A tyrosine, set in a short link between two helices, marks the binding site on this ATP-cone domain-containing protein from Candidatus Staskawiczbacteria. Isoleucines, a proline and several acidic side chains lie around it. The binder is a 92-residue miniprotein.

Target sequence: MANFVVKKDGTKSTFDIEKMKAGIKAAATEAELSDGEADNIAEEVSNLVTTSIEDQEEVTSSDIREKILSELDISYPIVAESWRSHEESKG

Starting binder: QELTREQIAKLAGISEAELAKFDEIDVKKRNGPNLLYSYRKKDGDNFTYINVLLLEMKDGSKVYYLNYFIADPDGKPVEKLGTSTVPVDALQ

Backbone model:
Amino acid sequence: MANFVVKKDGTKSTFDIEKMKAGIKAAATEAELSDGEADNIAEEVSNLVTTSIEDQEEVTSSDIREKILSELDISYPIVAESWRSHEESKG
Amino acid sequence: QELTREQIAKLAGISEAELAKFDEIDVKKRNGPNLLYSYRKKDGDNFTYINVLLLEMKDGSKVYYLNYFIADPDGKPVEKLGTSTVPVDALQ
């Protein structure tokens, strides 16, 4: 099911699983995991998050972020730490 | 790439008697990295997990990565108890 993402500024965009996969892969790569591991983690986590929101017409970008980190905190905490570290370095 | 229960307990920082209180959950290779072992016990309204993964690093080395945590019934982590990373070669 296609979903819309409501950003913090109130604008909407179509949910983009490939953008989510790319973000997860970047975090896994920053955690020094091999390219193959990063691809596998991105695929696994993105599928879980997509399933968790499939019944929601709209989700916030904050909700998607929280779902990604919840899955990473459980299964791949080293990647979750990289994701959070990247967010903190933006500035 | 087989760990003993003694090795798993040591990586988690608990005794084998404490690990024996956990149920070993059957793991399947998912579309992603290898989860080698998963242990779960009920902890009040929550569950305590010990998960052990085999991960390949950029330099080609492999590590065991143990994650020890408490999660609510929905699977959301509520408390992190510890992590351990050990090169596979260090256990041989």

All structures and binding outcomes here are computed, not measured.

At the start, the binder's second strand and the loop after it (residues 53 to 58) run along target E32, L33 and S34, forming backbone hydrogen bonds. Its third strand and the residues beyond cover target D73 to I78. Mutations refer to the binder, and each mutant is compared with the parent sequence, the best design up to that point.

N51S+L53W+L55Q+P77R is predicted to bind worse. In the parent, binder L53 rests on target Y76, L55 on target L33 and E37, and P77 on target D73 and I74, while N51 only grazes target I74. The mutant has no reliable docked position. Three nonpolar side chains change size or polarity together, so none can be singled out.

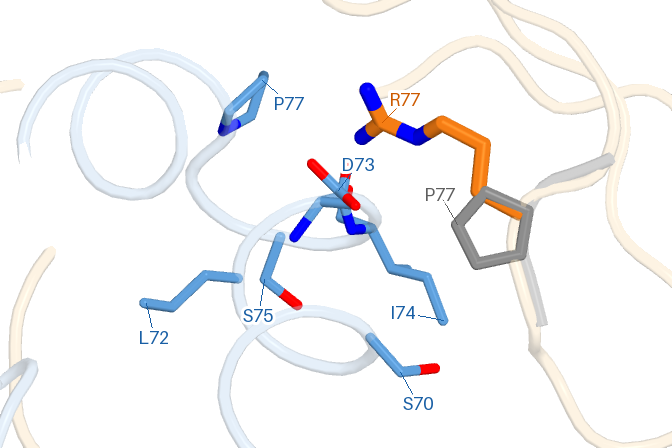
P77R, laid onto the parent's pose near target S70, D73 and I74, with the old side chain gray, the new one orange and target residues blue. The close-ups each come from a single predicted structure, whose polar contacts are dashed; the text goes by what most predictions agree on, which may be fewer bonds.

G32L+E56L+Y65F+G75A is predicted to bind about as well as the parent and is not kept. Binder L56 preserves the backbone pairing with target S34 and removes a negative charge beside target E37. Binder F65 still lies against target P77 and I78 but lacks the hydroxyl that bonded to the I78 backbone. Binder positions 32 and 75 remain peripheral. Small gains and losses may cancel.

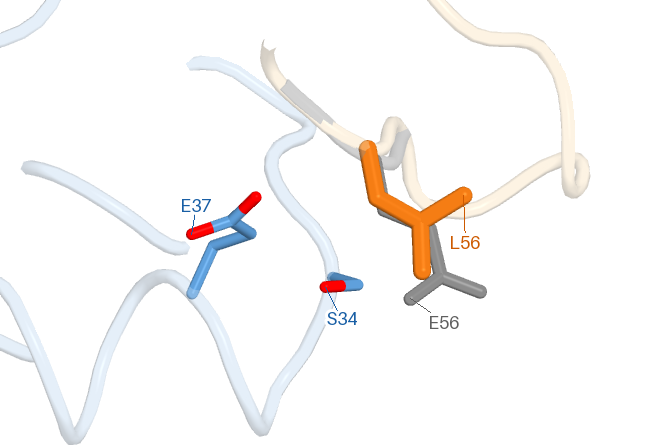
E56L beside target S34 and E37.

N51V leaves predicted binding essentially unchanged, so the parent stays. Either side chain only brushes target I74. Binder E56 gains contact with target E37, and binder N67 loses its bond to the target I74 backbone, with no net effect.

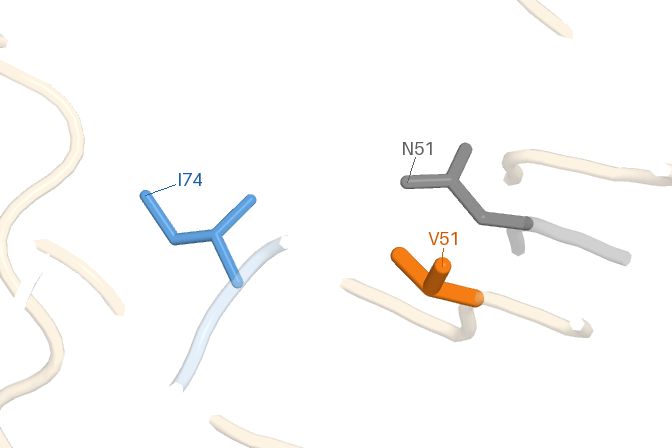
N51V near target I74.

R30Y+N51Q+Y65K+K76H is predicted to be highly damaging. The binder no longer settles into a credible pose. Of the four original residues, only Y65 makes substantial contact, with target P77 and I78. Trading its ring for a charge on that nonpolar patch is a plausible cause, though untested alone.

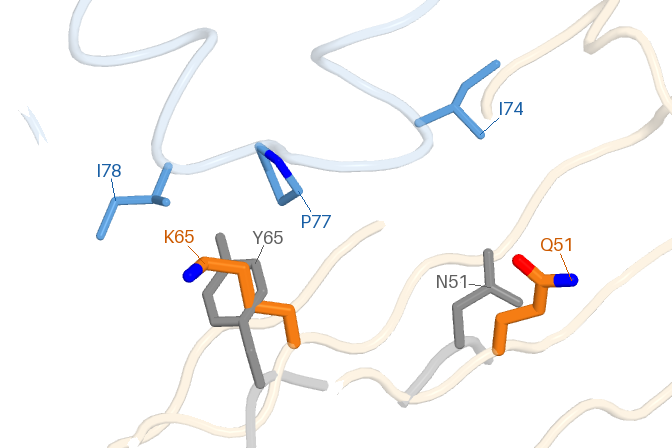
Y65K and N51Q with target I74, P77 and I78.

G32E+P33A+L55N is far inferior by the score. No dependable complex emerges. Asparagine replaces the binder leucine that covers target L33, and the new glutamate could be repelled by nearby target E44. Removing a glycine and a proline may also reshape that binder loop.

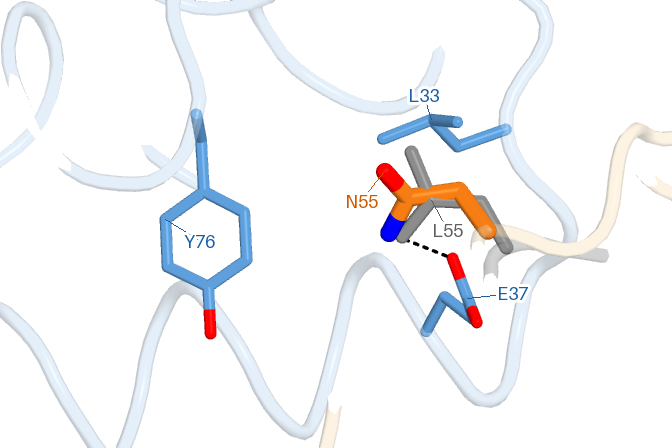
L55N with target L33, E37 and Y76.

L55P alone is predicted to bind more weakly. The placement of the binder becomes uncertain. Proline cannot reach as far as leucine toward target L33, and it probably distorts the strand just before binder E56 pairs with target S34.

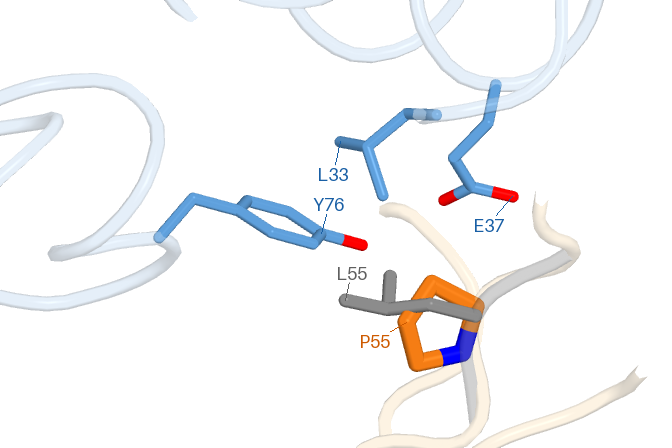
L55P facing target L33, E37 and Y76.

K76E is predicted to bind better and becomes the parent sequence. Both side chains make only glancing contact with target S70 and I74, but binder P77 now packs against target S70, and binder K80 against target D73. The charge reversal may let the loop seat more closely, although its own contacts do not explain the gain.

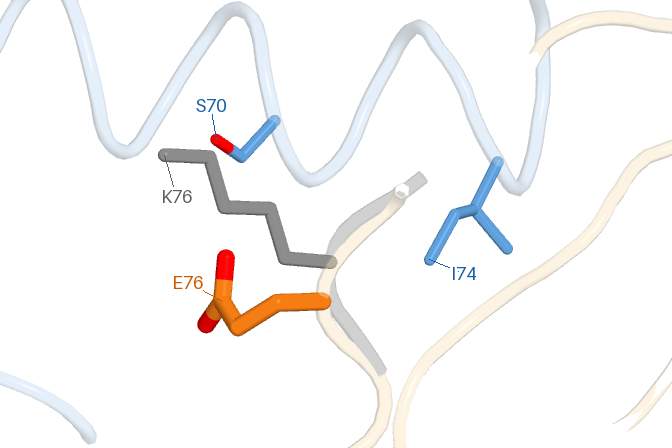
K76E near target S70 and I74.

With M57H, the binder is predicted to bind much worse. Methionine lies along target E32 and L33, whereas the histidine mutant finds no convincing pose. A short, rigid ring may fit poorly where a flexible chain follows the target loop.

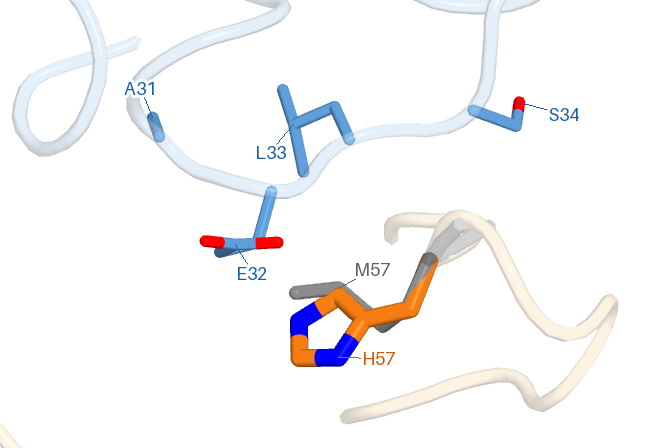
M57H along target A31, E32, L33 and S34.

N67K is predicted to be severely damaging. The binder's asparagine hydrogen-bonds to the target backbone around D73 and touches target P77, and with lysine the docking is unresolved. Lysine can also donate hydrogen bonds, but it is probably too long for a spot that suits a compact amide.

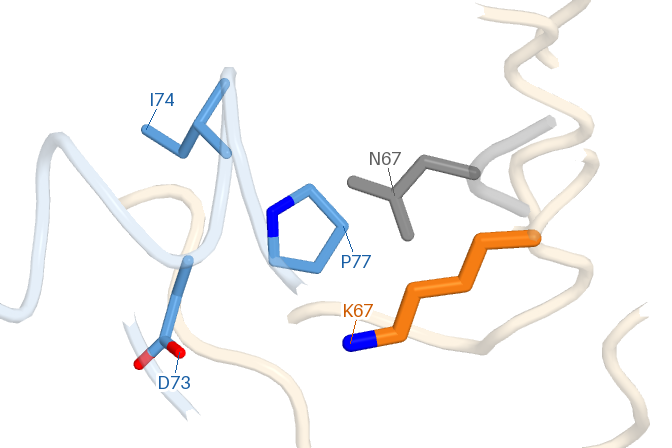
N67K with target D73, I74 and P77.

L55K is predicted to bind far more weakly. Here the parent's leucine contacts target L33, E37 and Y76. Lysine might seem a partner for E37, yet no trustworthy pose results. Every replacement tried at binder position 55 has lost the pose, suggesting that hydrophobic packing matters more here than charge pairing.

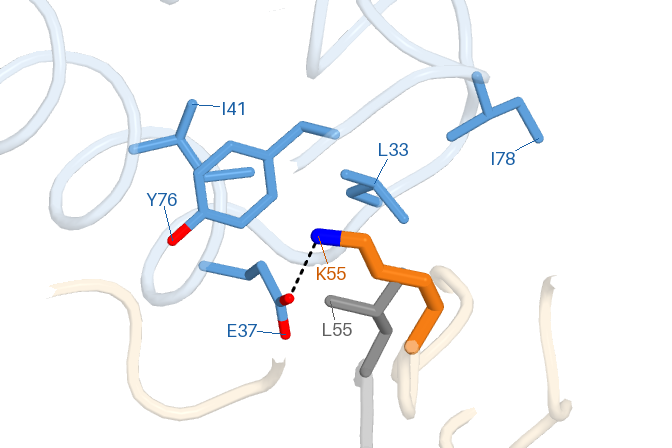
L55K among target L33, E37, I41, Y76 and I78.

P77F is superior by the score and is carried forward. The binder's proline touches target S70 and I74. Phenylalanine covers both, reaches target D73 and adds a backbone hydrogen bond to S70. The larger ring and the backbone NH, which proline lacks, could both help. Elsewhere, binder K58 forms a salt bridge with target E32, while binder L53 leaves target Y76 and binder L55 leaves target E37.

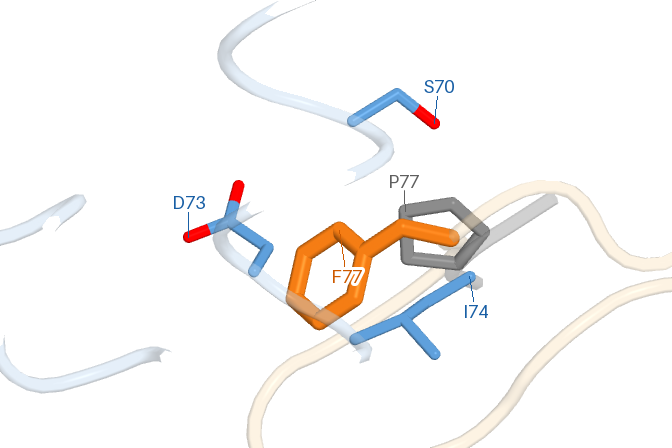
P77F against target S70, D73 and I74.

M57K+D59S+E76K+F77K is predicted to bind much worse. The mutant has no well-defined place on the target. It gives up the hydrogen bond that binder E76 now makes to target S70, along with the F77 ring. Undoing two earlier gains may suffice, so this says little about M57K or about D59S, whose position has no steady contact.

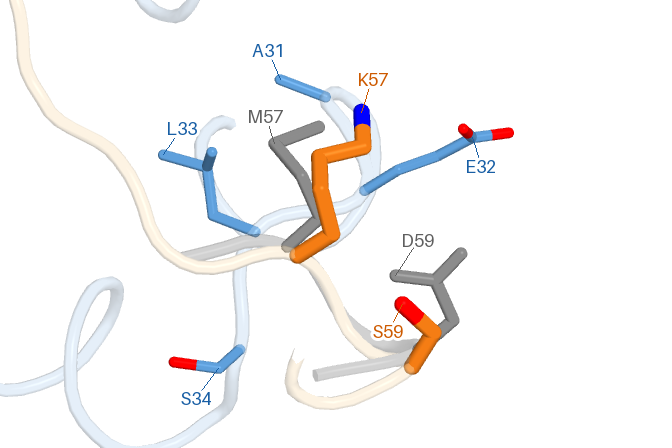
M57K and D59S near target A31, E32, L33 and S34.

E56Q+M57K+K80R+T83L is predicted to be advantageous, and all four mutations enter the parent sequence. Binder Q56 keeps its pairing with target S34, drops the negative charge beside target E37 and makes a backbone hydrogen bond to that residue. Binder K57 retains contact with target E32 but not L33, so a long, flexible side chain can serve here even when charged.

Binder R80 forms a salt bridge and a hydrogen bond with target D73 and touches target P77, despite the like charge of target R84 nearby; the parent's K80 has no steady contact by this stage. Binder L83 rests on target P77, as threonine did. Binder K58 loses its salt bridge, and Y65 its contact with target P77. The credit cannot be divided among the four mutations.

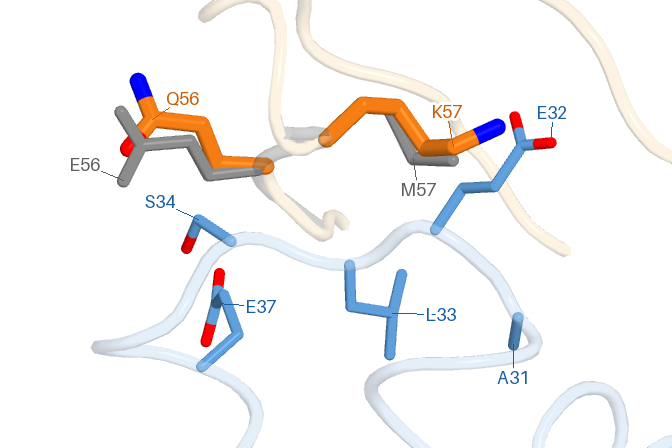
E56Q and M57K beside target A31, E32, L33, S34 and E37.

R5K is predicted to be tolerated, with no real change, and is not adopted. The position is in the binder's first helix, and neither side chain engages the target.

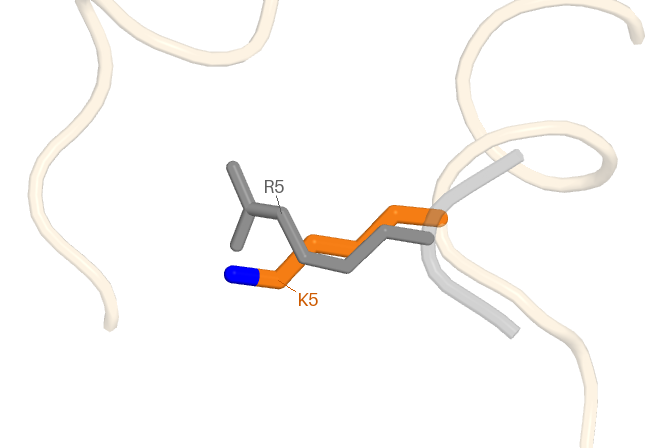
R5K, with no target residue close enough to draw.

N31E+Y37Q+T85S is predicted to bind more tightly and becomes the parent sequence. None of these positions makes steady contact with the target, before or after. Binder K57 gains a hydrogen bond to the target A31 backbone, while binder R80 leaves target P77. The effect is presumably indirect, and the contacts do not account for it.

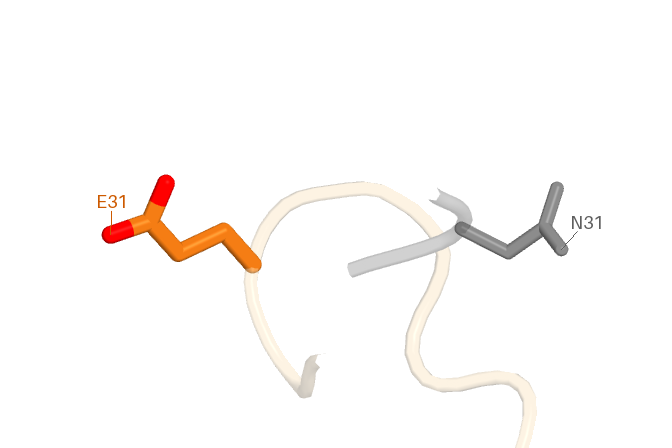
N31E, with the old binder laid onto the new pose and no target residue within drawing range.

K58A+N67D+F69Y+L83M is inferior by the score, so the parent stands. Binder A58 keeps the backbone pairing with target E32 but loses the lysine's packing and its bond to the target T29 backbone. Binder D67, unable to donate as asparagine does, loses the bonds to the target D73 and I74 backbone. Binder Y69 still covers target I74, and M83 target P77. Binder F77 also lets go of target S70, and a new salt bridge from binder K57 to target E32 does not appear to compensate. Positions 58 and 67 are the likeliest causes, though neither is isolated here.

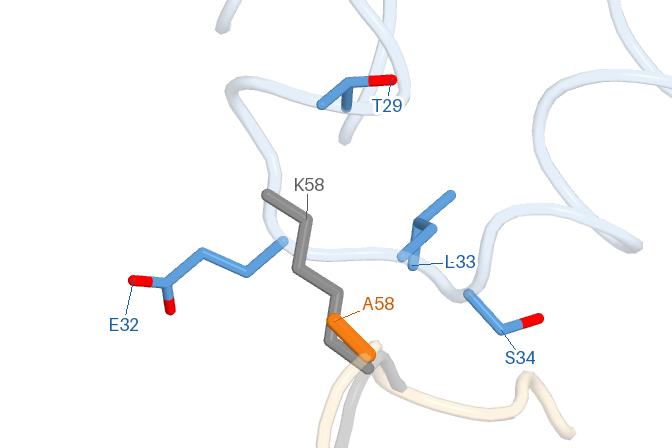
K58A beside target T29, E32, L33 and S34.

The best design carries N31E+Y37Q+E56Q+M57K+K76E+P77F+K80R+T83L+T85S and is predicted to bind far better than the starting binder.

Final binder: QELTREQIAKLAGISEAELAKFDEIDVKKREGPNLLQSYRKKDGDNFTYINVLLLQKKDGSKVYYLNYFIADPDGEFVERLGLSSVPVDALQ

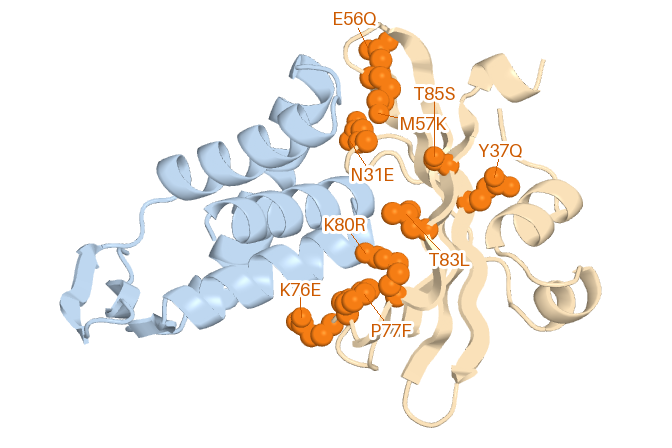
The final complex, with the target pale blue, the binder pale orange and side chains that differ from the start as orange spheres.

The predictions favor a binder that holds two neighboring parts of this target. Along target T29 to E37, they favor an intact strand, with the backbones of binder residues 56 and 58 paired to target S34 and E32. Binder position 55 suits leucine against target L33 and Y76, and position 57 a long, flexible chain such as methionine or lysine. The best design also has a neutral residue at 56 and a lysine at 58 that reaches target T29.

Along target S70 to E81, the predictions favor asparagine at binder position 67 to bond with the backbone, glutamate at 76, and phenylalanine at 77 over target S70, D73 and I74. The best design adds rings at 65 and 69 against target I78 and I74, arginine at 80 opposite target D73, and leucine at 83 on target P77, though none of these is tested alone.

The modelled results argue against proline or polar residues at binder position 55, histidine at 57 and lysine at 67. Although the site is acidic, positive charge is not a general remedy, and it fares badly where it displaces leucine packing or a well-placed amide.